# Fitting a minibinder to a Fur family regulator

The binder covered a patch where helices, a short loop and strands meet on a Fur family transcriptional regulator from Reinekea marina. This surface mixes aromatic rings and an exposed methionine with charged side chains. All structures and binding outcomes here were predicted by computer, and none was measured.

Target sequence: MSMHPHNCGHDHDVNSSLVLAEQQCKDKGARLTPKRKQVLSVLLKSDKALSAYDIIDRYKDDFGEAPPAMSIYRILEFLESEHLVHKLQLANKFVSCSHITCCESHEDSIFFICSTCNKVEEAVIKPATFEELKNSGSAAGFKLDSPQLEINCICTQCSLSA

Starting binder, 92 residues: NFSFNKSFSRRYFEYILKIIRARAKSSNDYDYQMLEHLLEEIMQYKGGGGRGSYQFDEEDLQDDIEWLERRARRKGDRELEEFVELIKRLLA

Folding the sequences together gives this model.
Amino acid sequence: MSMHPHNCGHDHDVNSSLVLAEQQCKDKGARLTPKRKQVLSVLLKSDKALSAYDIIDRYKDDFGEAPPAMSIYRILEFLESEHLVHKLQLANKFVSCSHITCCESHEDSIFFICSTCNKVEEAVIKPATFEELKNSGSAAGFKLDSPQLEINCICTQCSLSA
Amino acid sequence: NFSFNKSFSRRYFEYILKIIRARAKSSNDYDYQMLEHLLEEIMQYKGGGGRGSYQFDEEDLQDDIEWLERRARRKGDRELEEFVELIKRLLA
Repeated sequence: MSMHPHNCGHDHDVNSSLVLAEQQCKDKGARLTPKRKQVLSVLLKSDKALSAYDIIDRYKDDFGEAPPAMSIYRILEFLESEHLVHKLQLANKFVSCSHITCCESHEDSIFFICSTCNKVEEAVIKPATFEELKNSGSAAGFKLDSPQLEINCICTQCSLSA
Repeated sequence: NFSFNKSFSRRYFEYILKIIRARAKSSNDYDYQMLEHLLEEIMQYKGGGGRGSYQFDEEDLQDDIEWLERRARRKGDRELEEFVELIKRLLA
């Protein structure tokens, strides 16, 4: 059996991810309503970080019409609170959580964001690496408090076309 | 208490929306983008353009505005709080 280091597998099946997300919400006493599933599906289908404007446009493309924009914003807040999506603070954009299917800790994630094409890849930080970051923060006079690590970079594809 | 039955100046809302768009663009601020969308929806409903996909509900509007107020307060953004308050006055 081949082991791939970056994901738990089967990330291509949007429907399987939605089923697992619904169960995860149920386990916490929350409800993944049809509209919440639809917004999550928009993000699951994208390998790029999407702005709220992008999400609304793609929702309309997928489902024929969009709910009021404020409903989309409220849904995104719900999805973020349930750890089903991540808001990239620097980019002001959203990605689905790649850990929905494996139930791993979300505290250890690094997001690599291509500044050219907005491709995003989520990776898990090794505990030893996270501890080194924590020690560096302490040495600088800071306590890491639920950090979300976002790295602006250039993906291999964009780097080669420069 | 908000009411869509009260008269409002479309030109004044357009002026406010222009300012909010400039802020959203210049700062890339998520909350200003939300406010921009809210104002656009209010103007479409009040403008009578026949946006027939759904009905704008006054209780939903009040909930949305209160939600934005809470976000602005948590963020400590006084300018955003003032814009939300202005919109509340214009709709009251």

Each trial changed the binder and compared the result with the reference, the best design up to that point. Most of the starting contacts came from the binder's second and third helices.

## Trial 1: Position 37

Aspartate went in place of His37, a second-helix residue that lay against the target's Tyr53, Ile56, Ala69 and Tyr73 and hydrogen-bonded to Tyr73. The variant ranked lower and could not be placed confidently on the target. In this design, a short acid may have failed to make up for the ring's packing.

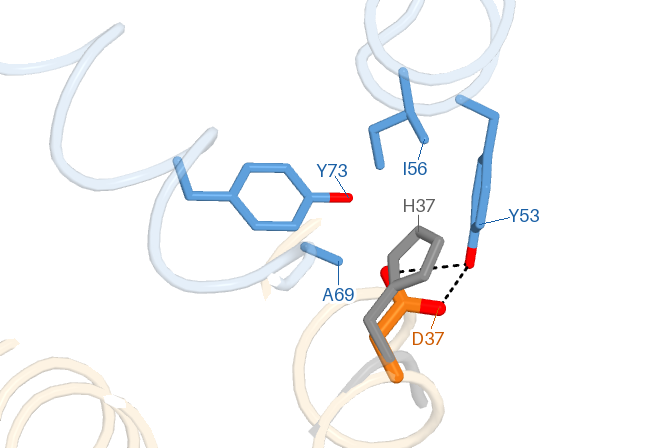
Aspartate in place of His37 near target Tyr53, Ile56, Ala69 and Tyr73, with the old side chain gray, the new one orange and target residues blue. In every panel, a dashed line is a polar contact in that particular model; some don't hold up in repeat predictions, and the text doesn't count them.

## Trial 2: Positions 41 and 64

Methionine went in place of both Glu41 and Asp64. Glu41, on the second helix, touched target Pro68 and hydrogen-bonded to the backbone of Ala69. Asp64, on the third, touched target Met70 and formed a salt bridge with Arg74. Predicted affinity was lower, with no reliable pose. Methionine can replace neither polar interaction, though either change could have been responsible.

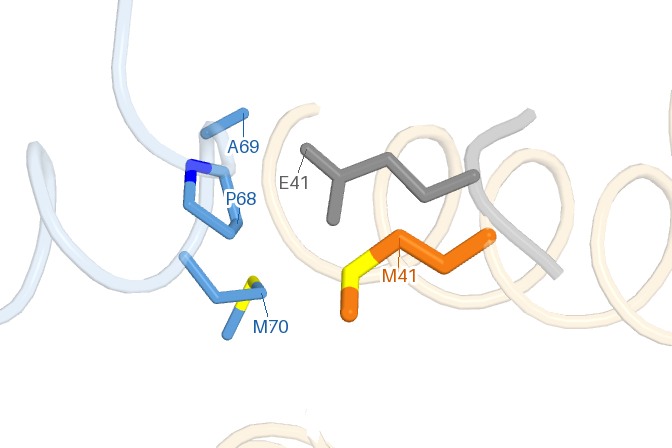
Methionine in place of Glu41, overlaid on the earlier pose with target Pro68, Ala69 and Met70.

## Trial 3: Positions 30 and 74

This trial put tryptophan in place of Tyr30 and histidine in place of the binder's Arg74. Tyr30 nestled among target Tyr73, Lys87, Asn92 and Phe94, while the third-helix arginine had no lasting target contact. The pair brought a predicted loss and an uncertain pose. Crowding by the larger ring was a plausible cause, but it was not tested alone.

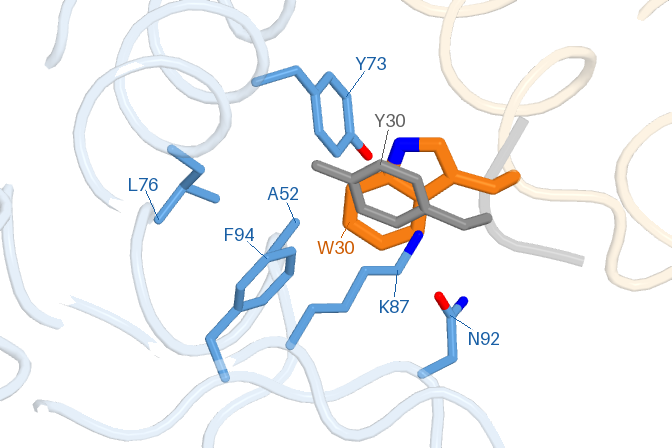
Tryptophan in place of Tyr30, with target Tyr73, Lys87, Asn92 and Phe94 among the residues drawn.

## Trial 4: Positions 34 and 54

Lysine went in place of Met34, which rested on target Tyr73, and aspartate in place of Tyr54, a loop residue touching target Pro68. This was a poorer predicted binder, with no dependable placement. Burying a charge against Tyr73 may have been costly, although the loop change could also have contributed.

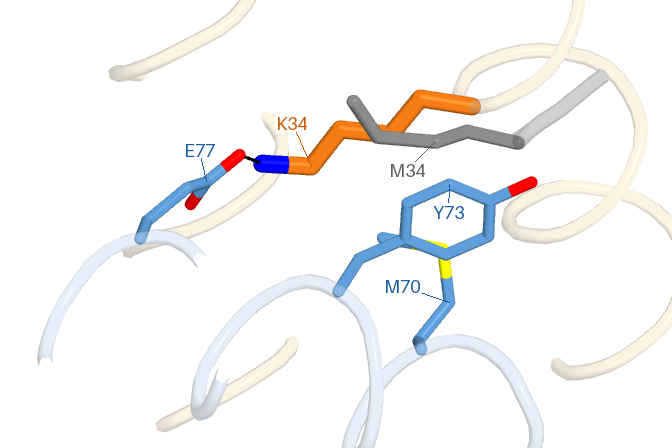
Lysine in place of Met34 beside target Met70, Tyr73 and Glu77.

## Trial 5: Position 64

The only change was glutamate in place of Asp64, the neighbor of target Met70 and Arg74. It was predicted to destabilize the complex, and the pose became unclear. Since the charge was preserved, the extra length was the likely problem.

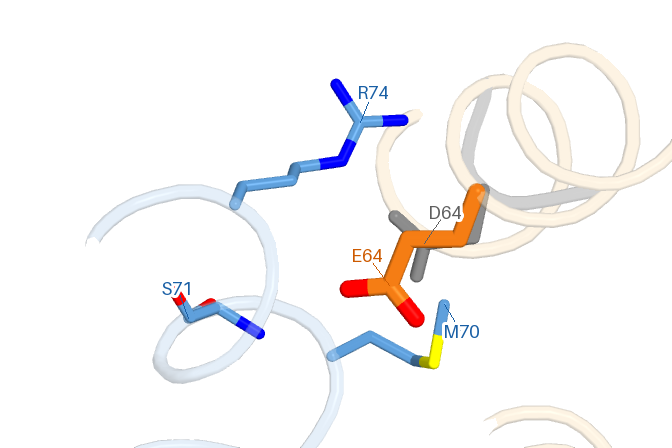
Glutamate in place of Asp64, overlaid on the earlier pose with target Met70, Ser71 and Arg74.

## Trial 6: Positions 33 and 34

Valine went in place of Gln33, which touched target Tyr53 and hydrogen-bonded to Asn92, and isoleucine in place of Met34, beside target Tyr73. The design ranked lower and lacked a trustworthy pose. Both new side chains branch close to the backbone, which may have strained the second helix, and valine cannot make glutamine's hydrogen bond.

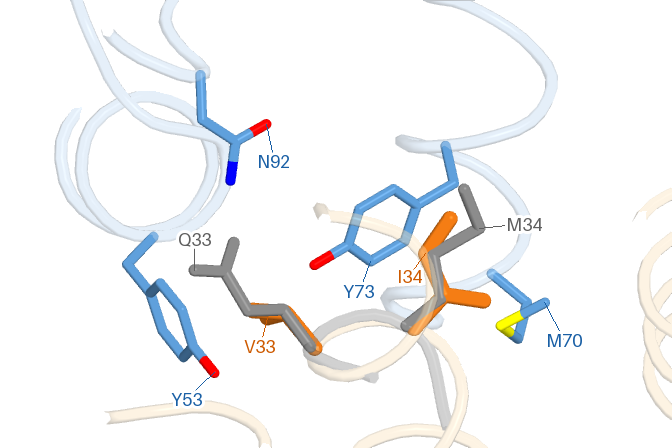
Valine in place of Gln33 and isoleucine in place of Met34, overlaid on the earlier pose with target Tyr53, Met70, Tyr73 and Asn92.

## Trial 7: Positions 54 and 68

Isoleucine went in place of Tyr54, next to target Pro68, and glutamate in place of Leu68, a third-helix residue touching target Met70. Predicted affinity was about the same, so the reference stayed.

The binder shifted, leaving Ile54 without a steady partner and Glu68 just grazing target Arg74. Its Met34 now reached target Glu77, His37 reached Met70, and Glu41 hydrogen-bonded to Ser71. These contacts may have offset the lost ones.

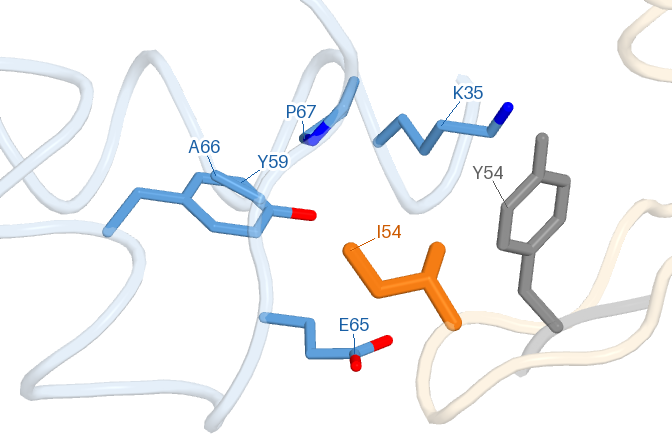
Isoleucine in place of Tyr54, with the old binder overlaid on the new pose near target Lys35, Tyr59, Glu65, Ala66 and Pro67.

## Trial 8: Positions 28 and 71

Here alanine went in place of Asn28, a loop residue with a backbone hydrogen bond to target Asn92. Glutamine went in place of Arg71, whose positive charge sat near that of target Lys87. The outcome was a predicted loss, without a convincing pose. The contacts did not readily explain it, since alanine keeps its backbone groups and glutamine should ease the repulsion.

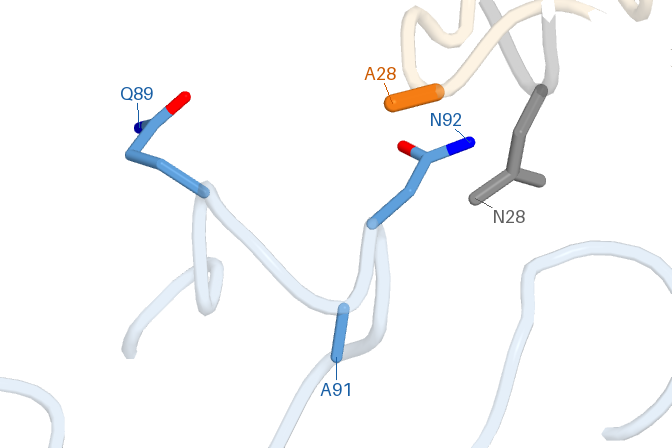
Alanine in place of Asn28, overlaid on the earlier pose with target Gln89, Ala91 and Asn92.

## Trial 9: Position 36

Leucine went in place of Glu36, which hydrogen-bonded to target Tyr53 from the second helix. The variant was a poorer predicted binder, and its position was unresolved. Leucine offers nothing to a tyrosine hydroxyl, so the lost bond may have mattered.

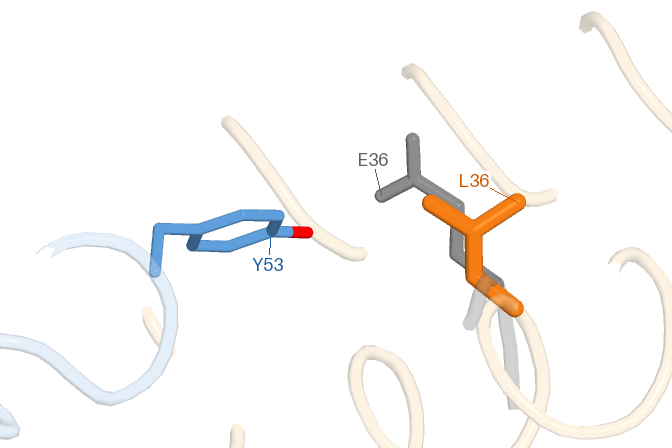
Leucine in place of Glu36, overlaid on the earlier pose with target Tyr53.

## Trial 10: Position 41

With glycine in place of Glu41, the side chain facing target Pro68 and Ala69 was removed. Predicted affinity fell, and no clear pose emerged. This single change suggested that the glutamate's hold on the target backbone was useful, though glycine can also loosen a helix.

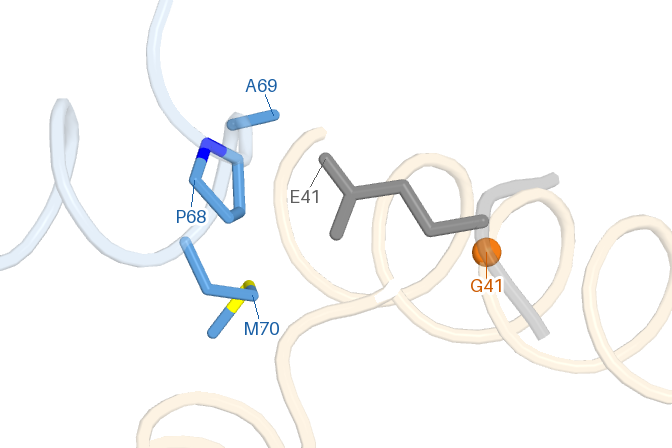
Glycine in place of Glu41, overlaid on the earlier pose with target Pro68, Ala69 and Met70.

## Trial 11: Positions 34 and 37

Isoleucine went in place of Met34 and tyrosine in place of His37, two residues that both leaned on target Tyr73. The combination ranked lower and could not be positioned with confidence. Tyrosine may have been too large for the space, but isoleucine had also been part of the loss in trial 6.

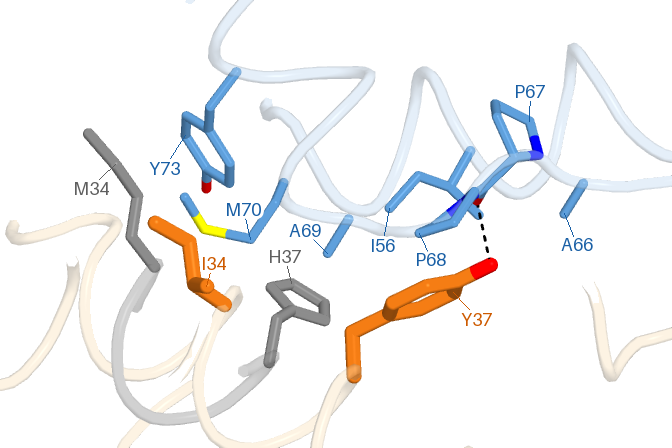
Tyrosine in place of His37 and isoleucine in place of Met34, near target Ile56, Pro68, Ala69, Met70 and Tyr73.

## Trial 12: Position 67

Tyrosine went in place of Trp67, which spanned target Met70, Tyr73 and Arg74 from the third helix. The change was predicted to stabilize the complex, and this design became the reference.

Tyr67 touched target Met70, Arg74 and Glu77, hydrogen-bonding to the last. The pose shifted, and the binder's Met34 gained contact with Met70. A smaller side chain may have let the helices settle more comfortably.

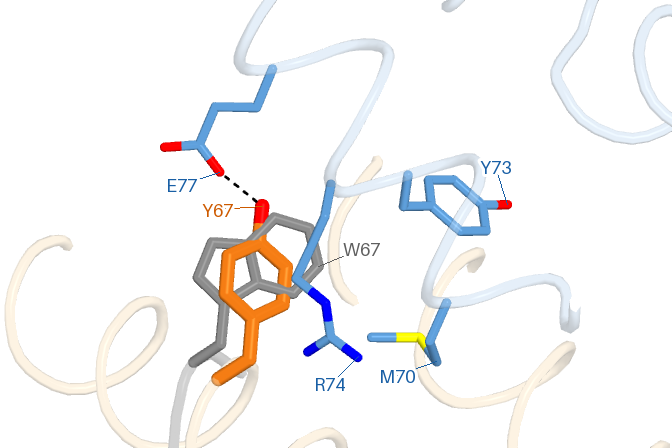
Tyrosine in place of Trp67 beside target Met70, Tyr73, Arg74 and Glu77.

## Trial 13: Positions 25 and 64

Glycine went in place of Lys25, a first-helix residue with no regular target partner, and serine in place of Asp64, which touched target Met70 and paired with Arg74. The result was a large predicted gain, and both changes were carried forward.

Gly25 remained out of contact, while Ser64 kept Met70 without the salt bridge. The binder's Asp60 gained contact with target Pro68, and Leu38 lost Met70. A preference for something small at position 64 would fit the earlier losses with glutamate and methionine, but glycine's share of the gain was unknown.

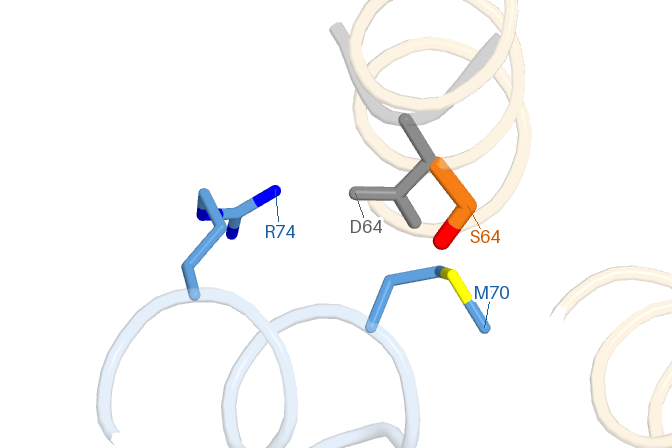
Serine in place of Asp64 beside target Met70 and Arg74.

## Trial 14: Positions 40 and 68

Lysine went in place of Glu40, which in this reference hydrogen-bonded to target Tyr53, and asparagine in place of Leu68, against target Met70. Predicted affinity dropped. The binder adopted a different pose in which neither new residue held a contact. Because trial 7 had tolerated losing Leu68, the charge reversal was the likelier culprit, though it was not isolated.

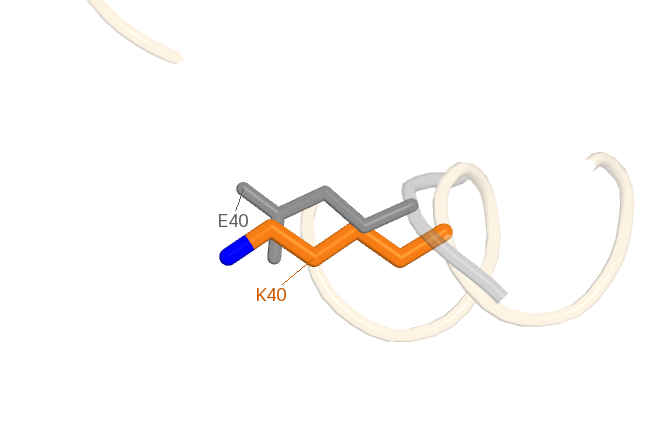
Lysine in place of Glu40, with the old binder overlaid on the new pose and no target residue close enough to draw.

## Trial 15: Positions 41 and 53

Leucine went in place of Glu41, still bonded to the backbone of target Ala69, and arginine in place of Ser53, a loop residue brushing target Gly64 and Glu65. The design ranked far lower, with no credible pose. Like methionine and glycine, leucine cannot supply that side-chain hydrogen bond, although the bulky arginine may have added to the loss.

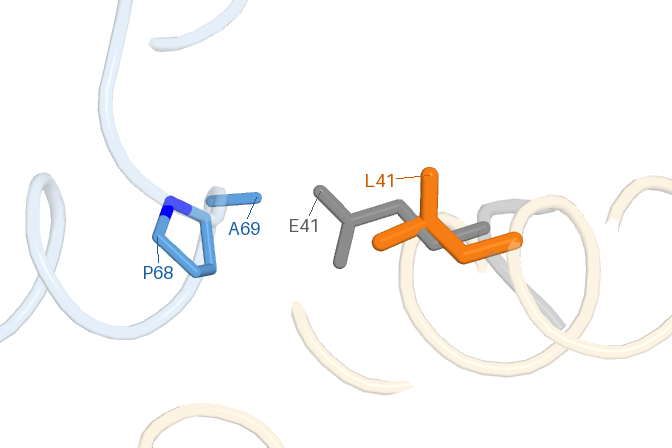
Leucine in place of Glu41, overlaid on the earlier pose with target Pro68 and Ala69.

## Trial 16: Position 54

Glutamate went in place of Tyr54, which now lay against target Glu65 and Pro68. The ranking was essentially unchanged, and the reference kept its tyrosine. Glu54 found no consistent partner, suggesting, as trial 7 had, that this loop contact contributed little.

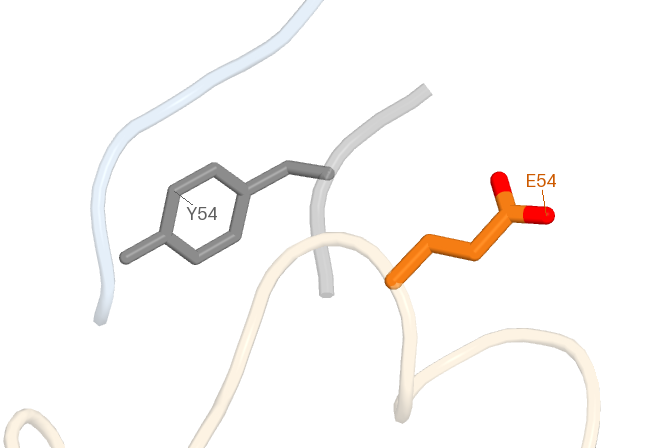
Glutamate in place of Tyr54, with the old binder overlaid on the new pose and no target residue close enough to draw.

## Trial 17: Positions 37 and 67

Aspartate went in place of His37, which touched target Tyr53 and Ala69 and hydrogen-bonded to Tyr73. Leucine went in place of Tyr67, which touched target Met70, Tyr73 and Arg74 and hydrogen-bonded to Glu77. Together they gave a better predicted binder, which became the reference.

Asp37 hydrogen-bonded to both target tyrosines, and Leu67 lay along Tyr73, Arg74 and Glu77. The binder's Gln33 gained a hydrogen bond to Tyr73, and Glu41 gained one to the backbone of Met70. Leu38 regained Met70, while Leu68 lost it and Asp60 left Pro68.

The same aspartate had been a predicted loss in trial 1. Smaller residues at 64 and 67 may have let it reach both hydroxyls, but neither of this trial's changes could be credited alone.

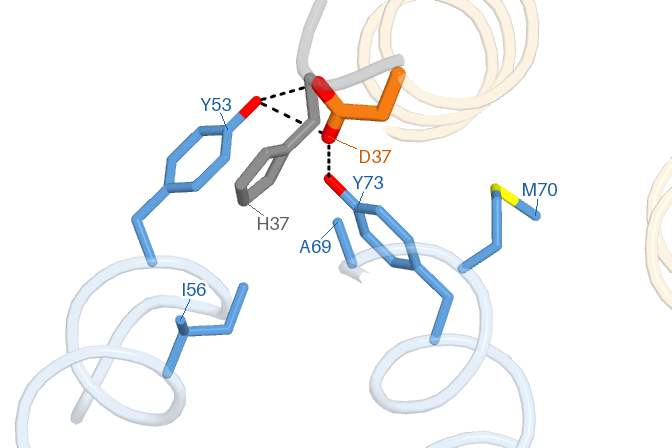
Aspartate in place of His37 among target Tyr53, Ile56, Ala69, Met70 and Tyr73.

## What this target wants

The best design came from trial 17 and carried Gly25, Asp37, Ser64 and Leu67. It ranked far higher than the start, with a confidently predicted interface.

Final binder: NFSFNKSFSRRYFEYILKIIRARAGSSNDYDYQMLEDLLEEIMQYKGGGGRGSYQFDEEDLQDSIELLERRARRKGDRELEEFVELIKRLLA

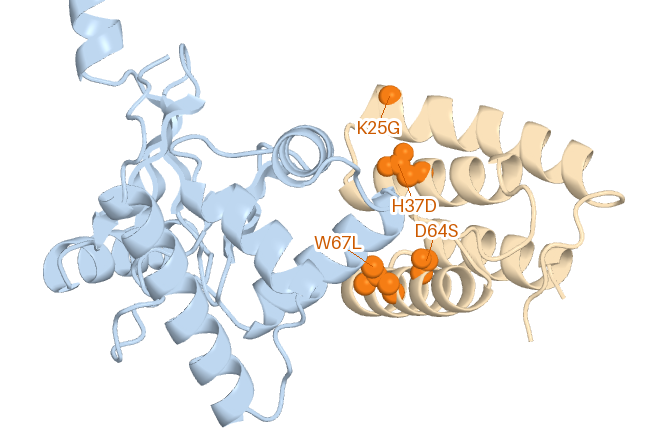
The whole final complex, with the target pale blue, the binder pale orange and side chains that differ from the start as orange spheres.

The predictions favored nonpolar cover for the target's Met70 and Tyr73, with polar groups placed around it. On the binder's second helix, that meant Tyr30 among target Tyr73, Lys87, Asn92 and Phe94, with Met34 and Leu38 against Met70. Glu41 supplied hydrogen bonds to the target backbone, and every variant lacking it ranked lower. Asp37 linked target Tyr53 and Tyr73, but was favored only alongside the other retained changes.

On the third helix, the predictions favored modest size: serine at 64 and a side chain smaller than tryptophan at 67. Complementary charges completed the final model, with the binder's Asp60 pairing with target Arg74, and its Arg71 and Arg74 with target Glu77. Binder position 54 was more forgiving, despite its tyrosine's broad contact in that model.

The clearest things to avoid were a longer side chain at 64, leucine in place of Glu36, and removal of Glu41. Replacing Met34 or enlarging Tyr30 also looked unfavorable, though those changes were only tested in pairs.